Side-chain variants of a minibinder designed against acylphosphatase

The site addressed on this gammaproteobacterial acylphosphatase posed a mixed chemical problem. An exposed loop phenylalanine lay beside a helix bearing both positive and negative charges, so a binder had to cover nonpolar surface while accommodating groups that are costly to remove from water.

Target sequence: MSDLHQDASGQVCVLCHVAGHVQGVFFRASTREQAKNLGLTGHARNLPDGRVEVLACGPAEAVDALRAWLSRGPANARVTGVACEPMAYRPLTGFVTG

Starting minibinder, 92 residues: SIDFTKLFEKFLKIMAKELGLEDKKKQIKQAREDFKDLLKNIKKMSEKEKLSELKEHARLIYDDFYNQFVGNDEKKKKRILKKIMKKVFGEN

Here is the predicted structure of the unmutated complex.
């Protein structure tokens, strides 16, 4: 019940882990551009285990659009899985990479 | 006015030369395809904002090339990036 009362802003966050051949194919740069086009904040980071971590925050429809794009990724990525966990909205500045 | 496509091509050429990766034609072609999304996203920005966005995009492309093909020496990575950015963008 507690975090459901934050829907008055219509804003959500998700934390996604993208698996596959997703590092070394400019996944972070492409995700940043998609997120900016959708008006989302968050980050995209390479993880030591070869996955890409994506935090995306904003309107639920925009977050869902990014999630759908992550299943494809940039042209030379080979995405084998996207696991997303919903999170309570947190205001963030911009979309960063690391 | 600035031709951002030509500027990104200059970045790719200089980066590939500085890193010794001119033979990575598939990965360079992929970076060009990725650049098309940047062009769409910056279309309505001011020229100064477009340049700032291009520099950030270039750093991300460089980071992926360096990490994939050169190594993980962070001091060397930063020094080479500074050199590339100075040559491409004129940051003296």
């Amino acid at each position: 019940m507690s975090d459901l009362h934050q829907d008055a802003s219509g804003q959500v966050c998700v934390l996604c882990h993208v698996a596959g051949h997703v590092q070394g194919v400019f996944f972070r740069a492409s995700t940043r551009e998609q997120a900016k086009n959708l008006g989302l904040t968050g980050h995209a980071r390479n993880l030591p285990d070869g996955r890409v971590e994506v935090l995306a925050c904003g309107p639920a429809e925009a977050v869902d659009a990014l999630r759908a794009w992550l299943s494809r990724g940039p042209a030379n990525a080979r995405v084998t899985g996207v696991a997303c966990e919903p999170m309570a909205y947190r205001p963030l500045t911009g979309f960063v990479t690391g | 006015s600035i031709d951002f496509t030509k500027l990104f091509e200059k970045f790719l050429k200089i980066m590939a030369k500085e890193l010794g990766l001119e033979d990575k034609k598939k990965q360079i072609k992929q970076a060009r395809e990725d650049f098309k999304d940047l062009l769409k996203n910056i279309k309505k920005m001011s020229e100064k904002e477009k340049l700032s966005e291009l520099k950030e995009h270039a750093r991300l492309i460089y980071d992926d090339f360096y990490n994939q093909f050169v190594g993980n020496d962070e001091k060397k990575k930063k020094r080479i990036l500074k050199k590339i950015m100075k040559k491409v963008f004129g940051e003296n």

All structures and binding effects were model predictions, and experiments might show otherwise. Each variant was built on and compared with the template, the best design up to that point.

The first change, H57→F, replaced a histidine in binder helix 3 that only grazed target A29 and E33. Predicted affinity was lower. The variant could not be placed reliably on the target, which left the cause unclear.

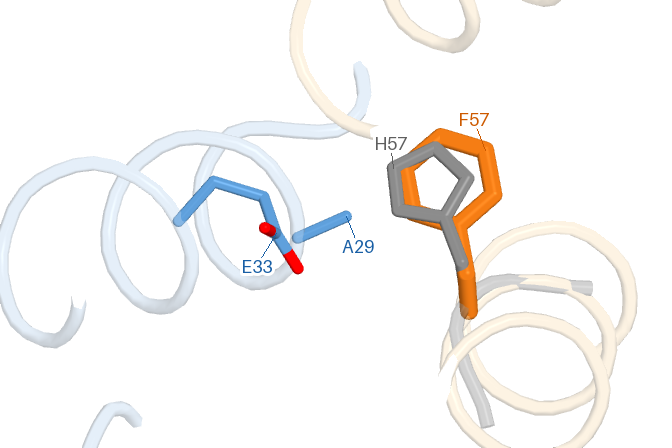
H57→F near target A29 and E33, with the old side chain in gray, the new one in orange and target residues in blue. The close-ups each come from a single predicted structure, whose polar contacts are dashed; a bond that most other predictions lack is treated as absent in the text.

In binder helix 2, Q27→K put a positive charge where glutamine had lightly brushed target F26. The variant was expected to be a weaker binder. Its bound arrangement was uncertain, and so marginal a contact did not explain the loss.

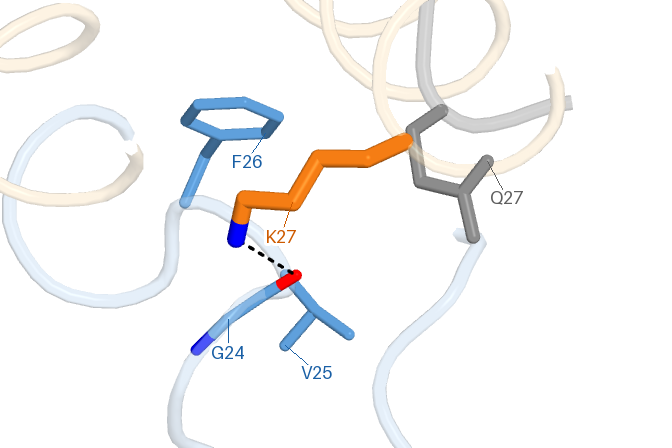
Q27→K beside target G24, V25 and F26.

L60→D exchanged a helix 3 leucine that rested against target A29 and T97. The change was predicted to be damaging. No dependable complex emerged, but a short, charged side chain probably made a poor cover for this largely nonpolar patch.

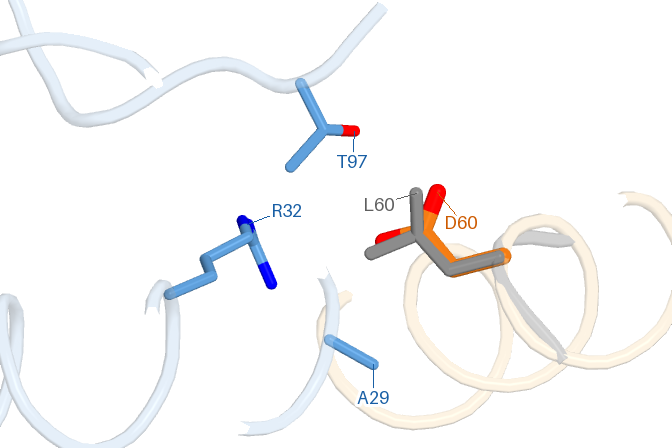
L60→D, overlaid on the template's pose, with target A29, R32 and T97.

F65→W/Q68→I altered two helix 3 residues facing the target loop, where the phenylalanine met target F26 and the glutamine met target G24. The pair gave a predicted loss. The binding geometry was unresolved, and although crowding at the loop was plausible, neither change could be blamed individually.

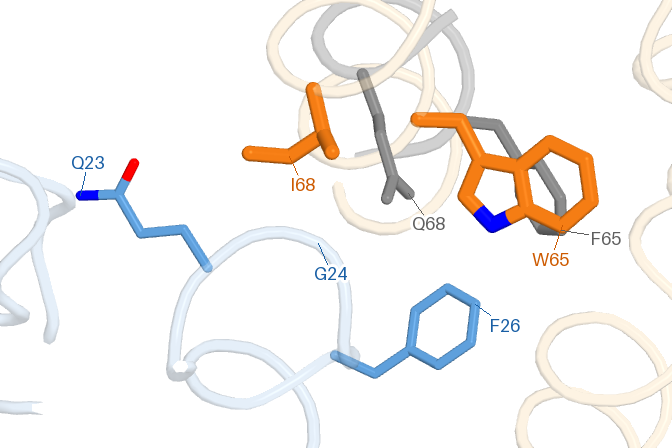
F65→W/Q68→I with target Q23, G24 and F26.

D64→L replaced a helix 3 aspartate that lay against target G24 and F26, hydrogen-bonded to the F26 backbone and formed a salt bridge with target R28. Predicted affinity fell. The model gave no trustworthy placement, and the likely cause was that leucine could supply neither polar interaction.

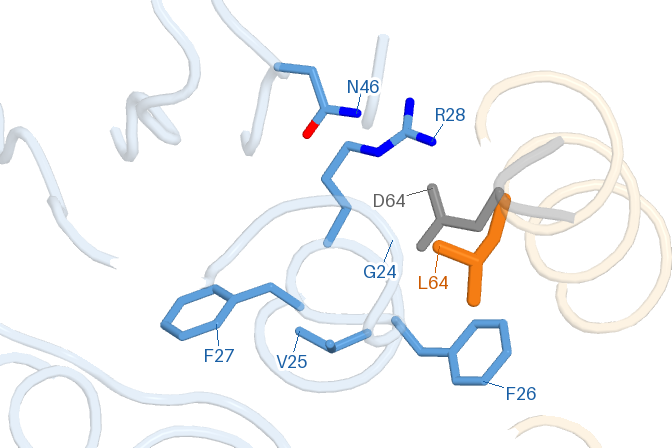
D64→L, overlaid on the template's pose, with target G24 through R28 and N46.

N67→W introduced a large ring at a helix 3 position that had no consistent contact with the target. A weaker binder was expected. With no reliable structure for the complex, the contacts offered no explanation.

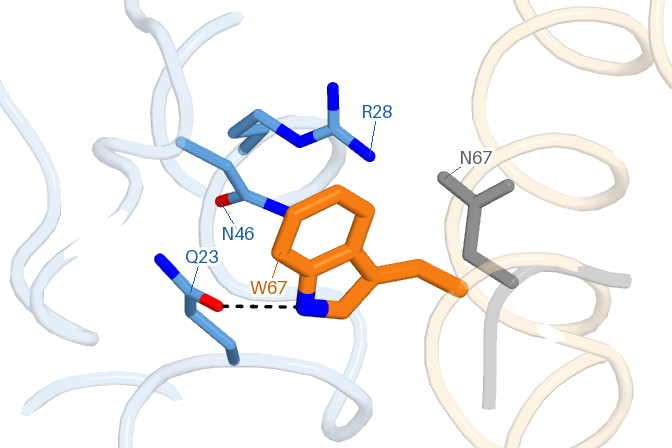
N67→W near target Q23, R28 and N46.

E53→Q neutralized a helix 3 glutamate that formed salt bridges with target R32 and K36 but also sat near the like charge of target E33. Predicted affinity was lower. The new contacts could not be assigned, though the two salt bridges were probably worth more than any relief from repulsion.

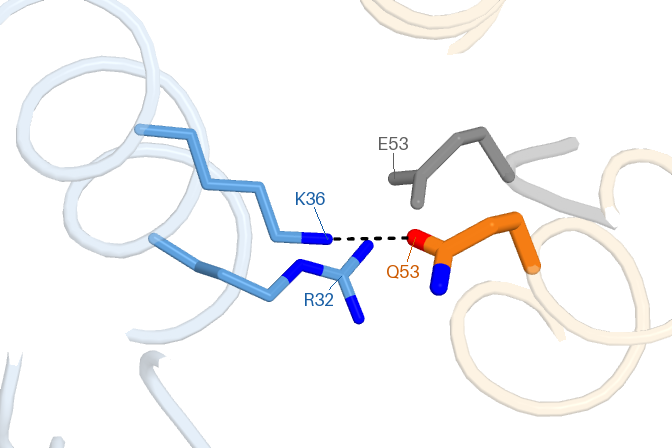
E53→Q with target R32 and K36.

L60→V shortened the binder leucine lying on target A29 and T97 while keeping it nonpolar. The result was a predicted loss, and the starting design remained the template. The variant's position on the target was uncertain. Valine has less reach than leucine and suits helices less well, and either may have mattered.

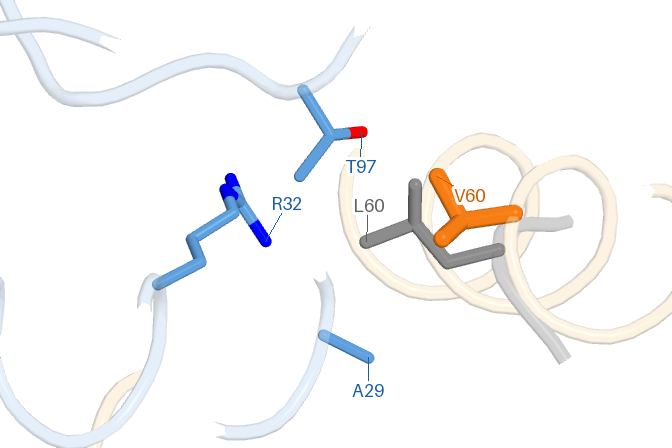
L60→V with target A29, R32 and T97.

D37→L replaced a helix 2 aspartate that scarcely reached target E33 and Q34. The change was predicted to be advantageous, and the variant became the template. Leucine settled against target E33, Q34 and N37, although binder Q30 lost its hydrogen bond to target N76. Fuller packing and the removal of a negative charge near target E33 were both plausible contributors.

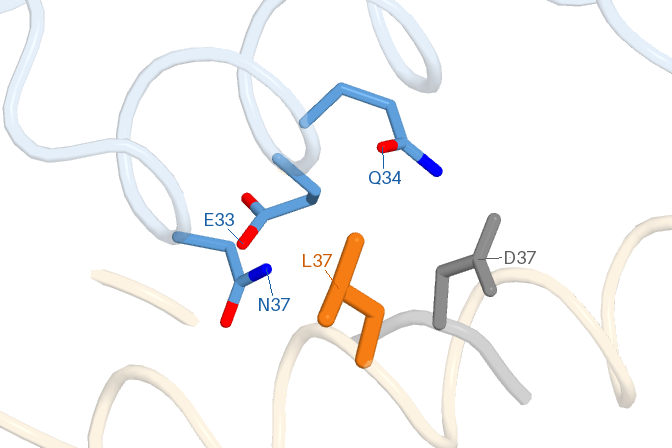
D37→L with target E33, Q34 and N37.

In helix 3, D63→L exchanged an aspartate that formed a salt bridge with target R28. Predicted affinity was far lower. No convincing bound arrangement was found, and the size of the loss suggested that this charge pair was an important anchor.

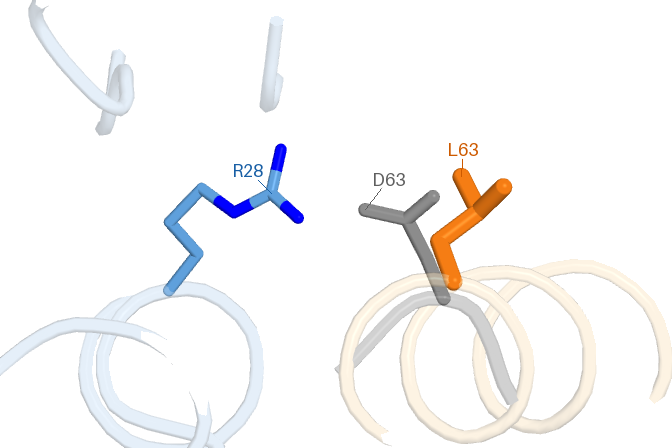
D63→L beside target R28.

D34→P placed proline in helix 2, where aspartate had hydrogen-bonded to target S30. The variant was expected to be a much stronger binder and was carried forward. Proline sat against target A29 and S30, and binder Q30 regained its hydrogen bond to target N76. Proline often disrupts helices, but here its compact, uncharged ring apparently fitted the small target side chains better than a carboxylate did.

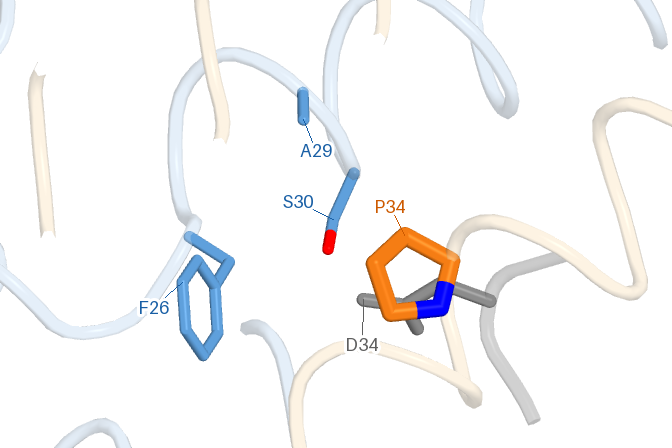
D34→P with target F26, A29 and S30.

E56→D shortened a helix 3 glutamate that lay along target R32. Predicted affinity was essentially unchanged, so the template was kept. Aspartate formed a salt bridge with the same arginine, suggesting that either acid could serve.

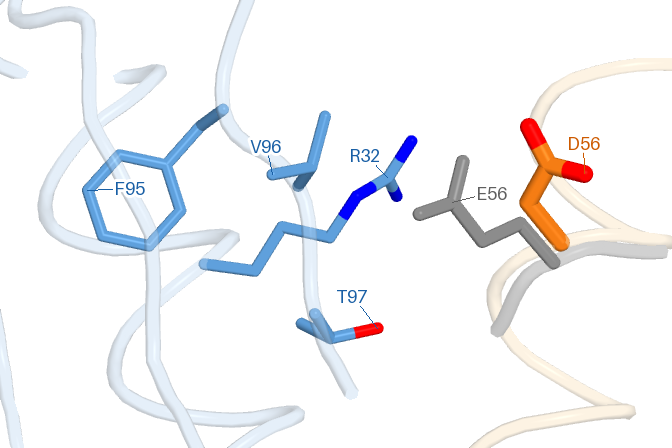
E56→D with target R32, F95, V96 and T97.

N41→E changed a helix 2 asparagine that hydrogen-bonded to both the backbone and side chain of target E33 and touched target K36 and N37. It was predicted to be damaging. Glutamate kept the K36 contact and made a backbone hydrogen bond with target N37, but both bonds to E33 disappeared. Binder L37 traded its packing on target Q34 and N37 for a backbone hydrogen bond to the latter, while binder H57 gained packing and a hydrogen bond with target E33. These shifts apparently did not make up for losing the amide, which can donate hydrogen bonds where a carboxylate cannot.

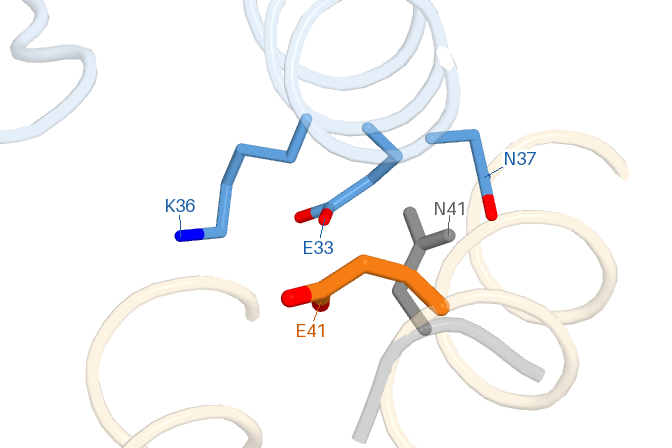
N41→E with target E33, K36 and N37.

P34→D/L60→D restored aspartate in place of the proline on target A29 and S30, and replaced the leucine that now touched target R28, A29 and T97. The predicted loss was large. The complex could not be modelled with confidence. Both changes probably contributed, since aspartate had been the poorer residue at each position in the single variants.

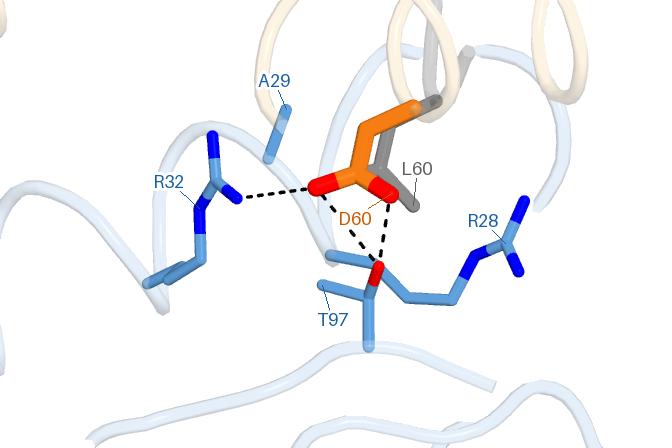
The L60→D change of the pair, with target R28, A29, R32 and T97.

Q30→H replaced a helix 2 glutamine that touched target N76 and hydrogen-bonded to it. The change was predicted to be tolerated, with no gain, and was not retained. Histidine lay against target F26 and N76, so added ring contact may have offset the missing hydrogen bond.

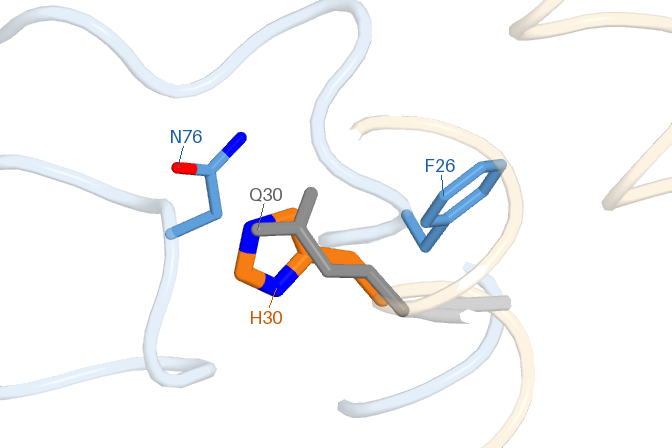
Q30→H with target F26 and N76.

H57→F/F65→V combined two helix 3 changes, at the histidine that skimmed target A29 and E33 and the phenylalanine that met target F26. Predicted affinity was higher, and both entered the template. Binder F57 packed against A29 and E33, while V65 kept contact with F26. Because H57→F alone had given a predicted loss in the starting design, its effect seemed to depend on context. The smaller residue at 65 or the earlier helix 2 changes may have let the ring settle, but neither change could be credited separately.

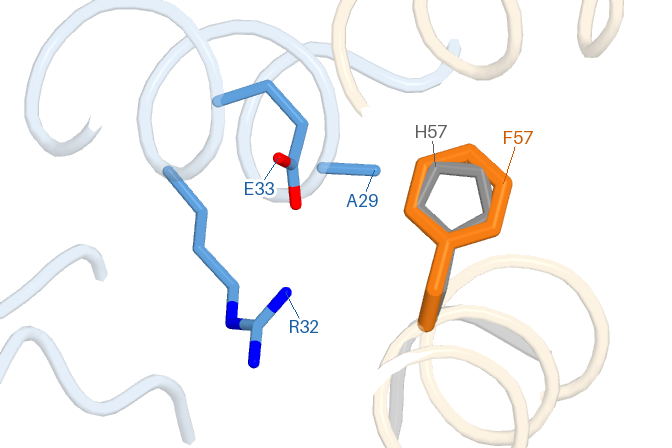
The H57→F change of the pair, with target A29, R32 and E33.

L38→D exchanged a helix 2 leucine that leaned on target E33. A much weaker binder was expected. No reliable placement was obtained, but the change probably both removed packing and set one negative charge against another.

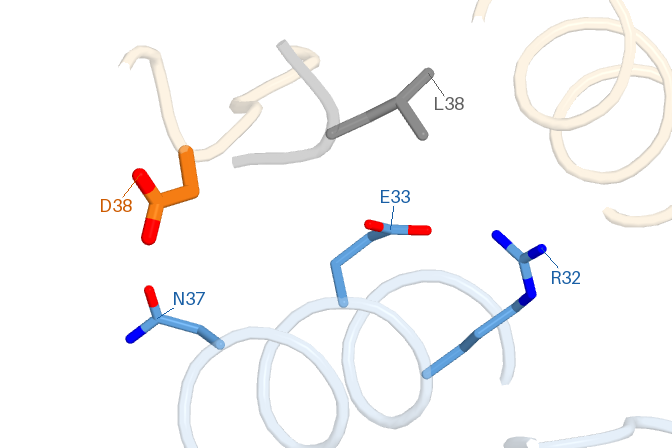
L38→D, overlaid on the template's pose, with target R32, E33 and N37.

L37→N put a neutral amide where binder leucine covered target E33, Q34 and N37. Predicted affinity stayed about level, and leucine was kept. Asparagine touched only target E33, while binder N41 and D64 lost their packing on target K36 and G24, respectively. This tolerance suggested that the earlier gain at position 37 owed more to removing the charge than to adding leucine.

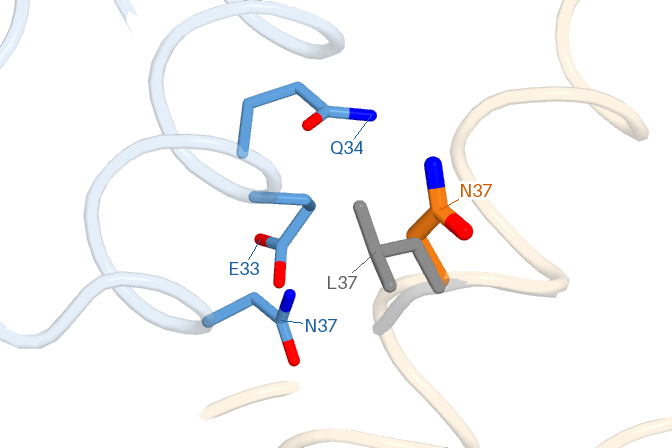
Binder L37→N with target E33, Q34 and N37.

E53→Y replaced the binder glutamate that bridged target R32 and K36. The change was predicted to be neutral, leaving the template as it was. Tyrosine lay against target R32 and E33 and hydrogen-bonded to E33. These contacts may have compensated for the lost salt bridges in a way that the smaller glutamine had not.

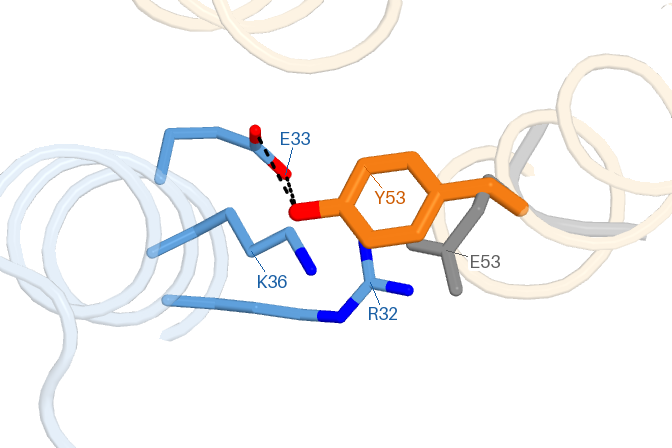
E53→Y with target R32, E33 and K36.

The best design overall carried D34→P/D37→L/H57→F/F65→V. It was expected to be a much stronger binder than the starting design, and its interface was modelled with confidence.

Final sequence: SIDFTKLFEKFLKIMAKELGLEDKKKQIKQAREPFKLLLKNIKKMSEKEKLSELKEFARLIYDDVYNQFVGNDEKKKKRILKKIMKKVFGEN

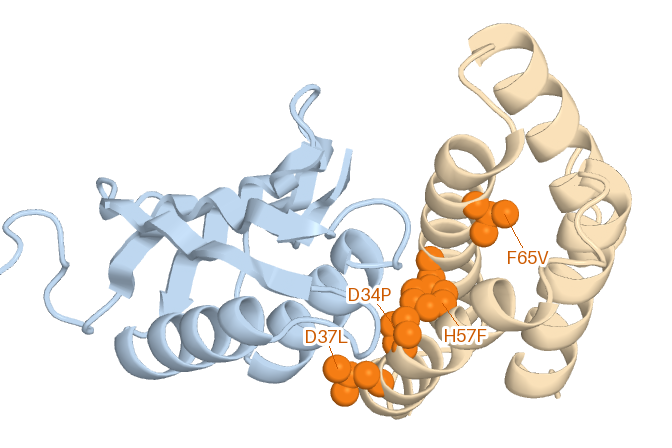
The whole final complex, with the target in pale blue, the binder in pale orange and side chains that differ from the start as orange spheres.

Taken together, the predictions favored an uncharged, mostly nonpolar face against the target helix around A29, S30 and E33. On the binder this meant proline at 34, leucines at 38 and 60, and leucine or asparagine at 37, with phenylalanine at 57 favored only alongside the other retained changes. Binder Q30, A31, I61, D64 and V65 surrounded target F26, although positions 31 and 61 were never varied.

Around that face, the predictions favored matched polar partners: binder D63 and D64 for target R28, D64 also for the loop backbone, and the N41 amide for target E33. Near target R32, binder position 53 accepted glutamate or tyrosine and position 56 either acid, while position 30, by target N76, accepted glutamine or histidine. The predictions disfavored acids at binder positions 34, 37, 38, 41 and 60, leucine in place of either aspartate facing R28, valine at 60 and glutamine at 53. For less clear reasons, they also went against Q27→K, N67→W and F65→W/Q68→I.